# Nanobody design against a bacterial HPt domain-containing protein

Target, an HPt domain-containing protein from bacteria: MDFKHLANELGVGEDIFIELVDSWINSTGEDIVTLESVRDASDINKAVDYAHKIKGASFQLGFNEIAEVAKSVEIRARSGSIEGLAAALGELRTKRVEIMEFRKNFPTHA

Starting nanobody, numbered sequentially like the target: DVQLVESGGGLVQPGGSLRLSCAASESTISSYVMAWYRQGPGEQRELVAVIGRSGSTSYADSVKGRFTISRDNAKNMVYLLMSNLRPEDTAVYYCNRGINEPWGQGTQVTVSS

Predicted starting complex, target first:
Amino acid sequence: MDFKHLANELGVGEDIFIELVDSWINSTGEDIVTLESVRDASDINKAVDYAHKIKGASFQLGFNEIAEVAKSVEIRARSGSIEGLAAALGELRTKRVEIMEFRKNFPTHA
Amino acid sequence: DVQLVESGGGLVQPGGSLRLSCAASESTISSYVMAWYRQGPGEQRELVAVIGRSGSTSYADSVKGRFTISRDNAKNMVYLLMSNLRPEDTAVYYCNRGINEPWGQGTQVTVSS
Repeated sequence: MDFKHLANELGVGEDIFIELVDSWINSTGEDIVTLESVRDASDINKAVDYAHKIKGASFQLGFNEIAEVAKSVEIRARSGSIEGLAAALGELRTKRVEIMEFRKNFPTHA
Repeated sequence: DVQLVESGGGLVQPGGSLRLSCAASESTISSYVMAWYRQGPGEQRELVAVIGRSGSTSYADSVKGRFTISRDNAKNMVYLLMSNLRPEDTAVYYCNRGINEPWGQGTQVTVSS
């Protein structure tokens, strides 16, 4: 993960990019908790909406692997299935922790 | 739980100016990066300007030197001052907390000769 490269691709300074990463970490953490509450097809729209949110935010920052996991959840949910949701959430939690570790090790600007 | 309402759009001639406002109604913005995006006809939504919690700013190349983002944390407001407007700036403009959905309705800016 190369935050300097990703900031340049987005066209923002590194300090701004790091603030966006912090927003992503917090928002995605909340969205994962919400997705964990989905137990059956009666909550399928929640799965669609929150997977879509994670996908969009992840693509925008260039977290493409994370975005593809969320995209797979969104596609299945739009077709009426929460199959694979638990496995995808496990993967999303792991990747979020990885982003948090890169964030912690990134030189501070203050 | 945070509602962001964009306003200040309108019809303006090329070379004109507008100031867009973004009002947060239910929680403080001081803890968030704030951003303006725009979506022109048939285009994808693009990042226009970003302001960090410390006041640092970044701008899309297409608007540098013409647009200014600012924030007033005490009033829970974000602004986009747009100067020297061009027809290609025509778009719906959206305010957001960095990169997060959902998106508001936005405010239409139309630059017409």

All structures and effects on binding described here were computed, and none was measured in an experiment.

## The three CDR loops

Design 1 changed the nanobody's valine 33 to isoleucine in CDR1 and serine 58 to aspartate in CDR2, and the modelled interface improved. Val33 had packed against target Glu19 and Leu20, and the larger isoleucine also reached Ile16 on that helix. Asp58 kept the serine's contact with target Val12 and its hydrogen bond to the backbone of target Gly13, although it brought a like charge near target Asp15. Framework Tyr37 lost a hydrogen bond to target Gln60. Fuller hydrophobic packing may have outweighed these costs, but neither mutation was tested alone. Both were carried forward.

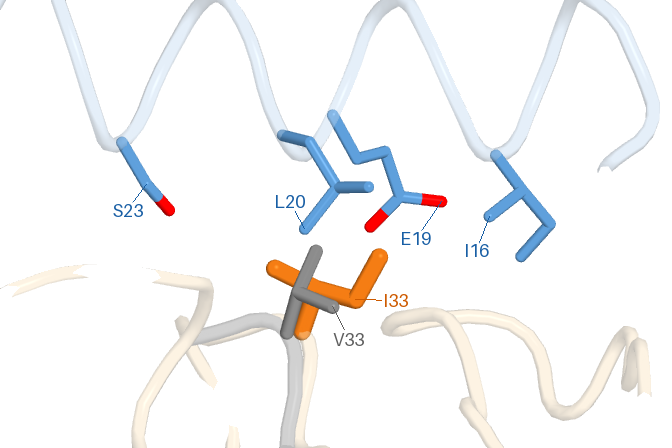
Valine 33 to isoleucine beside target Ile16, Glu19, Leu20 and Ser23, with the old side chain gray, the new one orange and target residues blue. Dashes in these pictures mark polar contacts in a single prediction; the discussion ignores those that don't recur across predictions.

Design 2 changed glycine 52 to alanine in CDR2, and predicted binding was reduced relative to the best design so far. Both residues only grazed target Ile16 and Glu19, so the contacts did not explain the loss. The loop may need glycine's small size or backbone freedom.

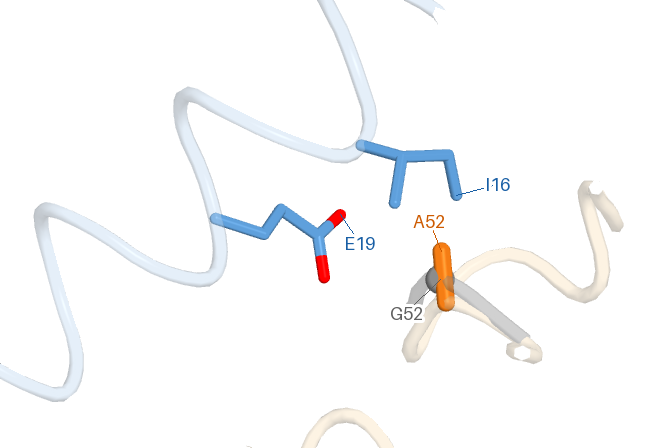
Glycine 52 to alanine, with target Ile16 and Glu19.

In design 3, glutamate 101 to aspartate in CDR3 made the modelled interaction weaker. Glu101 had rested against target Lys53, whereas the shorter aspartate only brushed target Ser27. With the rest of the loop unchanged, it apparently failed to reach the lysine.

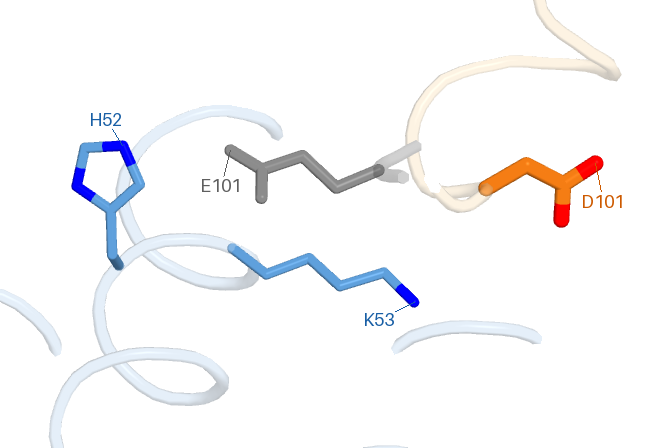
Glutamate 101 to aspartate, with target His52 and Lys53.

Design 4 combined isoleucine 33 to threonine with serine 56 to threonine in CDR2, and the modelled interface deteriorated. Thr33 hydrogen-bonded to target Glu19 and still met target Leu20, but gave up target Ile16. Nanobody position 56 remained marginal. Elsewhere, Asp58 gained contact with target Ile16, and CDR3 Asn100 lost its hydrogen bond to target Ser27. A polar contact may have been a poor exchange for isoleucine's packing.

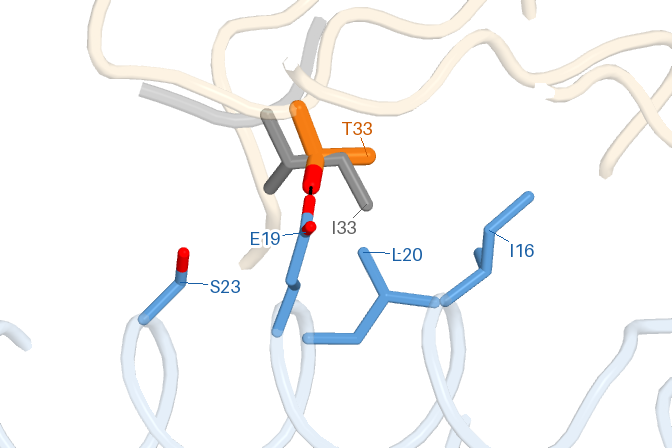
Isoleucine 33 to threonine, with target Ile16, Glu19, Leu20 and Ser23.

Design 5, with aspartate 58 to serine and asparagine 100 to phenylalanine, was less likely to bind, by the model. Ser58 stayed against target Val12 but lacked the backbone hydrogen bond to target Gly13. Phe100 lay against target Ser23, Trp24 and Ser27, but could not replace asparagine's hydrogen bond to the last of these. The added packing seemingly did not repay the lost polar contacts.

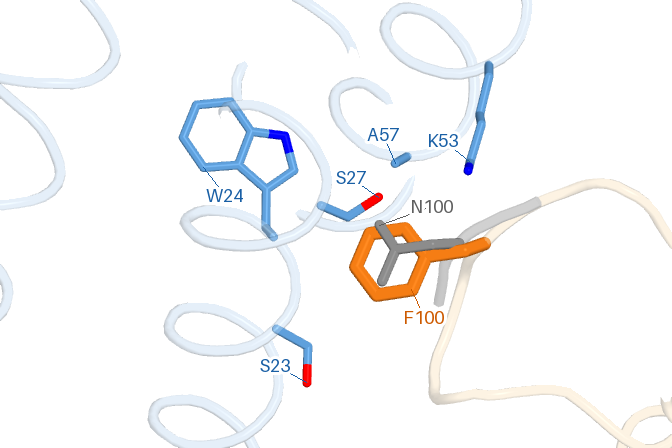
Asparagine 100 to phenylalanine, with target Ser23, Trp24, Ser27, Lys53 and Ala57.

Design 6 introduced serine 56 to glycine and, in CDR3, glycine 98 to tyrosine, and predicted binding was greatly reduced. Ser56 had lightly touched target Asp15 and Ile16, as Gly98 had target Leu20 and Ser23. The variant could not be placed reliably on the target. An aromatic ring may not fit where glycine sat, though the two mutations were not separated.

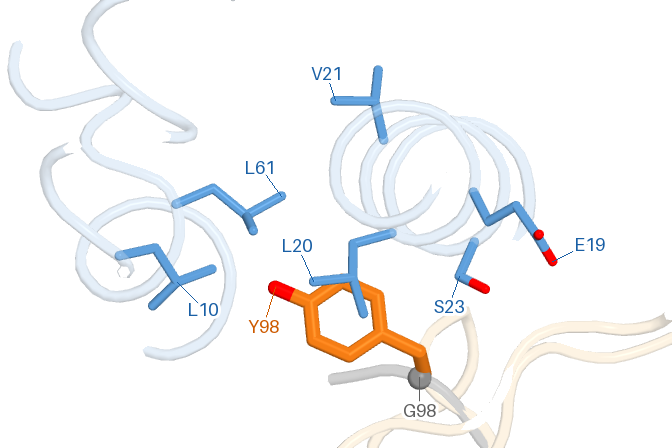
Glycine 98 to tyrosine, laid onto the earlier design's pose, with nearby target residues including Glu19, Leu20, Ser23 and Leu61.

## The end of CDR3 and the flanks of CDR2

Design 7 changed isoleucine 51 to valine in CDR2 and proline 102 to lysine in CDR3, leaving predicted binding essentially unchanged. Val51 lost a faint contact with target Ile16. Where proline had skimmed target Lys53, Lys102 formed a salt bridge with target Asp49, and framework Tyr37 gained packing against target Gln60. Salt bridges often yield little because both charges must shed water, which may have applied here. Neither mutation was kept.

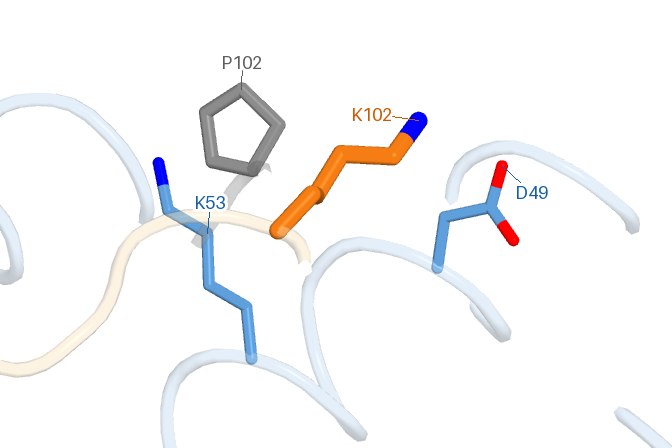
Proline 102 to lysine, with target Asp49 and Lys53.

Design 8 paired aspartate 58 to glutamate with glutamate 101 to aspartate, and the modelled interaction became much weaker. Asp58 had contacted target Val12 and Gly13, and Glu101 target Lys53, but no dependable pose emerged for the variant. Both charges were conserved, which suggested that side-chain length mattered.

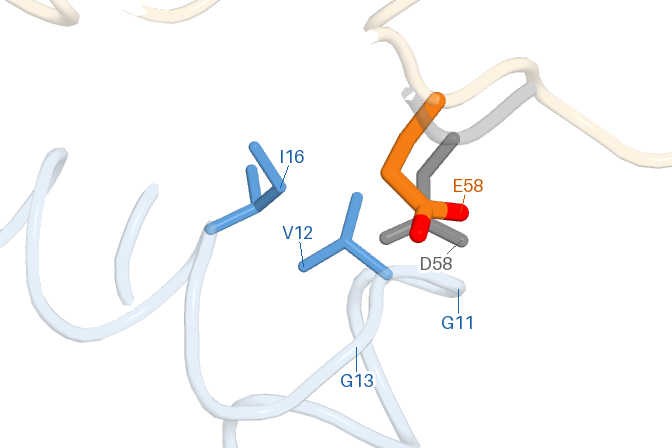
Aspartate 58 to glutamate, with target Gly11, Val12, Gly13 and Ile16.

Design 9 paired glutamate 101 to aspartate with proline 102 to leucine, and predicted binding was improved. Packing against target Lys53 gave way to a salt bridge from Asp101, while Leu102 lost proline's light touch on that lysine and made no steady contact. Nanobody Tyr37 gained packing and a hydrogen bond with target Gln60, Ile99 reached target Ser23, and Asn100 lost its bond to target Ser27. Since the aspartate alone had been unfavorable, replacing the rigid proline may have let the loop bring the shorter acid to the lysine. Both mutations joined the best design so far.

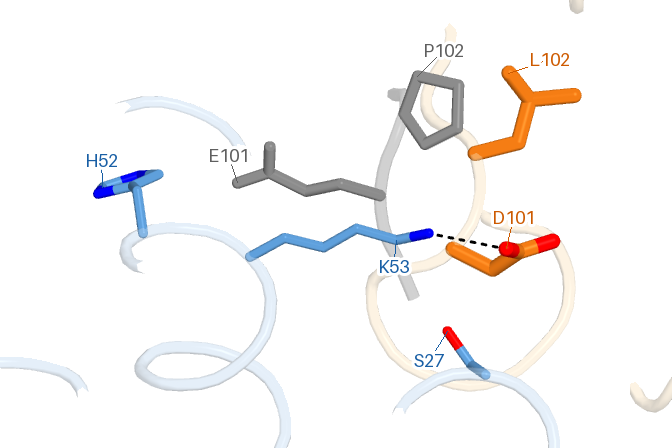
Glutamate 101 to aspartate and proline 102 to leucine, with target Ser27, His52 and Lys53.

In design 10, asparagine 100 to histidine made the modelled interaction much stronger. Asn100 had packed against target Gly56 and Ala57 and hydrogen-bonded to the backbone of target Lys53. His100 kept that packing, extended it to target Gln60, and hydrogen-bonded to both that glutamine and the backbone of target Ala57. Nanobody Asp101 gained a hydrogen bond to target Ser27, while Tyr37 lost its bond to target Gln60. Histidine probably suited this helix because its flat ring can lie over small residues while its nitrogens find polar partners. The mutation was carried forward.

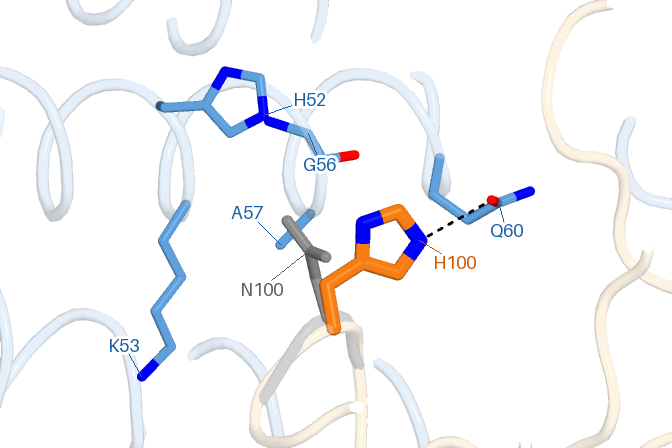
Asparagine 100 to histidine, with target His52, Lys53, Gly56, Ala57 and Gln60.

Design 11, with aspartate 58 to glutamate and histidine 100 to phenylalanine, was far less likely to bind, by the model. Its placement was too uncertain to assign contacts. Phenylalanine cannot make histidine's hydrogen bonds to target Ala57 and Gln60, but the longer acid beside target Val12 and Gly13 may also have contributed.

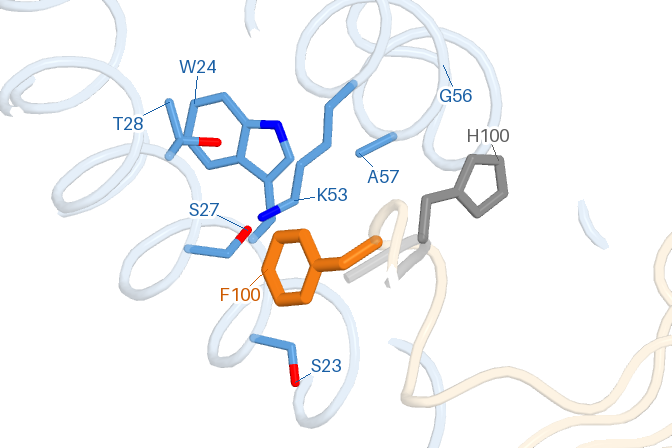
Histidine 100 to phenylalanine, laid onto the earlier design's pose, with target residues including Trp24, Ser27, Lys53, Gly56 and Ala57.

## The surface around target Ile16 and the adjoining loop

Design 12 changed isoleucine 33 to lysine, which was predicted to diminish binding sharply. Ile33 had nestled against target Ile16, Glu19 and Leu20, and the variant found no convincing pose. Despite the nearby glutamate, burying a charge against the hydrophobic side chains was probably costly.

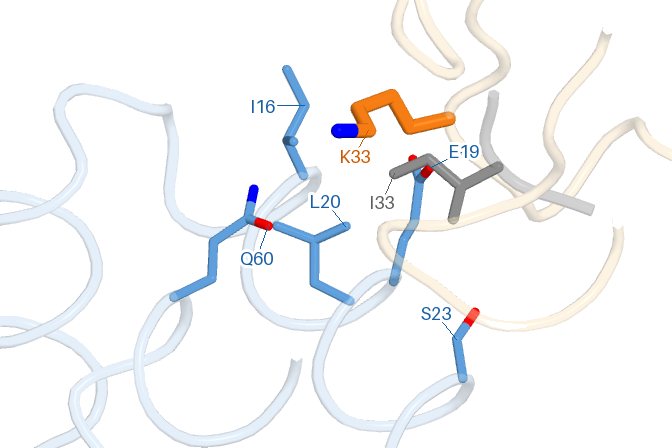
Isoleucine 33 to lysine, with target Ile16, Glu19, Leu20, Ser23 and Gln60.

With valine 50 to methionine in CDR2, the modelled interface of design 13 deteriorated. Methionine kept valine's contact with target Ile16 and added target Leu20. Nanobody Tyr37 gained a hydrogen bond to target Gln60, Arg53 packing against target Glu19, and Asp101 a salt bridge with target Lys53. However, framework Leu47 left target Leu10, and His100 lost its bond to the backbone of target Ala57. The longer side chain may have shifted the nanobody away from more valuable contacts.

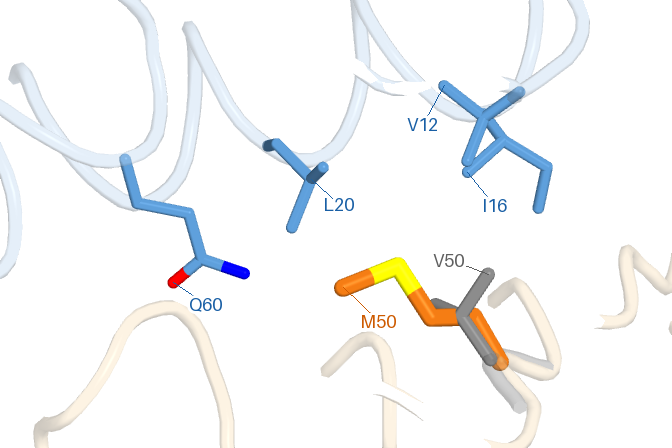
Valine 50 to methionine, with target Val12, Ile16, Leu20 and Gln60.

Design 14 changed tyrosine 59 to isoleucine in CDR2, and predicted binding was about the same. Tyrosine had scarcely reached target Gly11 and isoleucine made no lasting contact, as might be expected of a peripheral position. Tyrosine was retained.

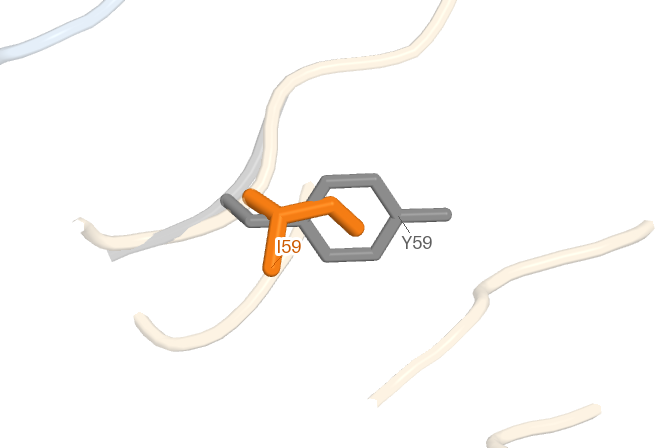
Tyrosine 59 to isoleucine, with no target residue close enough to be drawn.

Design 15 combined threonine 57 to valine with aspartate 58 to glutamate, both in CDR2, and the modelled interaction got weaker. Neither residue at position 57 steadily engaged the target, and Glu58 reproduced aspartate's contacts with target Val12 and Gly13. The contacts therefore left this result unexplained.

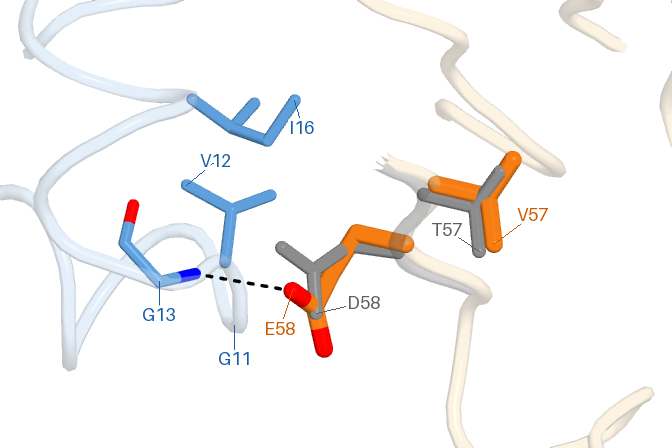
Threonine 57 to valine and aspartate 58 to glutamate, with target Gly11, Val12, Gly13 and Ile16.

## CDR2 and the middle of CDR3

Design 16 changed glycine 52 to valine and aspartate 58 to leucine, and predicted binding was greatly reduced. No reliable complex was obtained. A branched residue may have crowded the spot where glycine grazed target Ile16 and Glu19, and leucine's side chain could not hydrogen-bond to target Gly13.

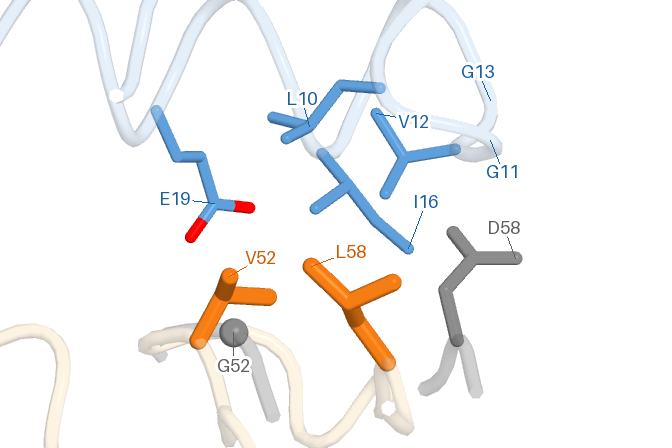
Glycine 52 to valine and aspartate 58 to leucine, with target residues including Val12, Gly13, Ile16 and Glu19.

In design 17, glycine 52 to leucine came with isoleucine 99 to glutamine, and the modelled interface deteriorated severely. The new contacts could not be established. Ile99 had occupied a largely hydrophobic patch formed by target Leu20, Ser23, Trp24, Ala57, Gln60 and Leu61. A polar amide would probably suit it poorly, although the loss of glycine could also have been responsible.

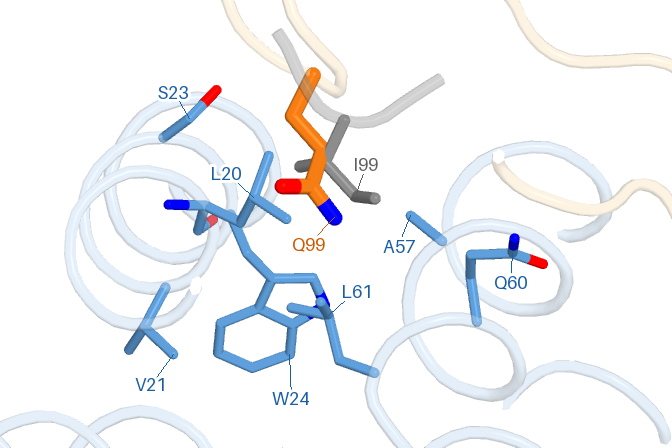
Isoleucine 99 to glutamine, with target residues including Leu20, Trp24, Ala57, Gln60 and Leu61.

Design 18, carrying glycine 52 to threonine and histidine 100 to proline, was much less likely to bind, by the model. Its pose was uncertain. Besides adding bulk near target Ile16, it removed the ring that bonded to target Ala57 and Gln60, and proline may have distorted CDR3.

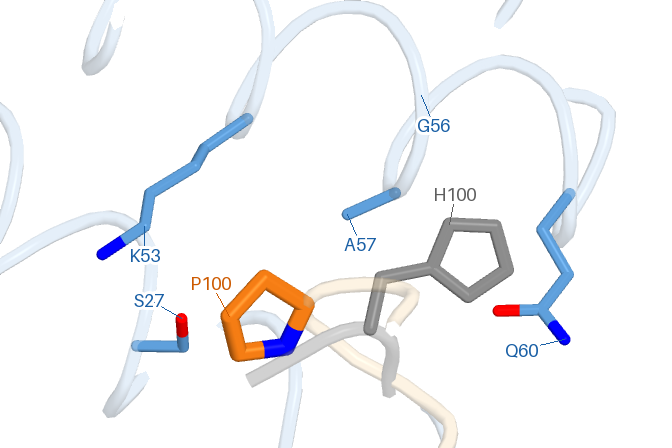
Histidine 100 to proline, with target Ser27, Lys53, Gly56, Ala57 and Gln60.

Design 19 changed glycine 52 to aspartate and arginine 53 to aspartate, which together were predicted to diminish binding greatly. Nanobody Arg53 had held target Glu19 through a salt bridge and a backbone hydrogen bond, whereas the variant had no trustworthy placement. Two new acids facing that glutamate were plausibly repelled.

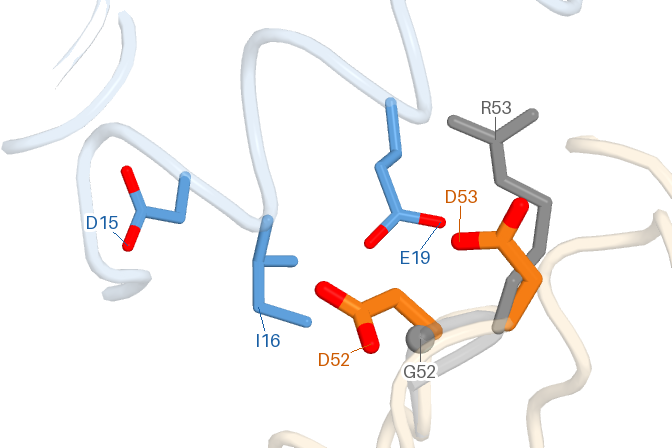
Glycine 52 to aspartate and arginine 53 to aspartate, laid onto the earlier design's pose, with target Asp15, Ile16 and Glu19.

## The interface as a whole

Design 10 was the best overall, with a confidently modelled interface and predicted binding much improved over the start. It carried valine 33 to isoleucine, serine 58 to aspartate, asparagine 100 to histidine, glutamate 101 to aspartate and proline 102 to leucine.

Final nanobody: DVQLVESGGGLVQPGGSLRLSCAASESTISSYIMAWYRQGPGEQRELVAVIGRSGSTDYADSVKGRFTISRDNAKNMVYLLMSNLRPEDTAVYYCNRGIHDLWGQGTQVTVSS

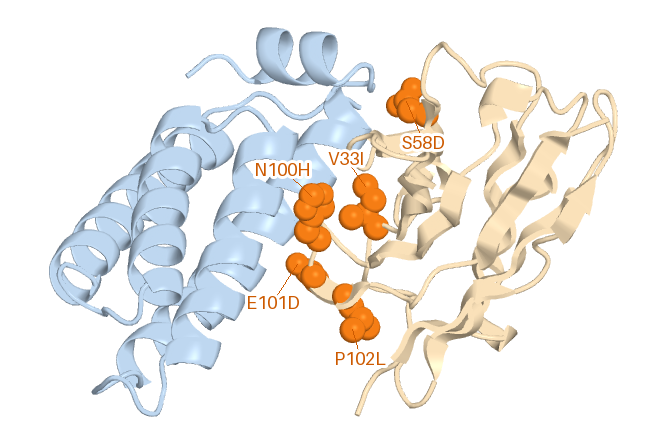
The final complex, with the target pale blue, the nanobody pale orange and side chains that differ from the start as orange spheres.

The predictions favored medium-sized hydrophobic side chains on the nanobody: Ile33 and Val50 against target Ile16, Leu47 against target Leu10, and Ile99 among target Leu20, Trp24 and Leu61. The clearest single gain came from His100, a ring able both to pack and to hydrogen-bond at target Ala57 and Gln60. Around these, the preferred design kept a positive Arg53 at target Glu19 and a short hydrogen-bond acceptor, Asp58, at target Gly13. Asp101, bonded to target Ser27, was favored only alongside Leu102.

The predictions argued against a polar or charged residue at nanobody position 33, the longer methionine at 50, and even alanine in place of Gly52. On the less certain evidence of paired mutations, they also disfavored an acid at 53, glutamate or leucine at 58, bulk at 98, a polar residue at 99, and side chains unable to hydrogen-bond at 100.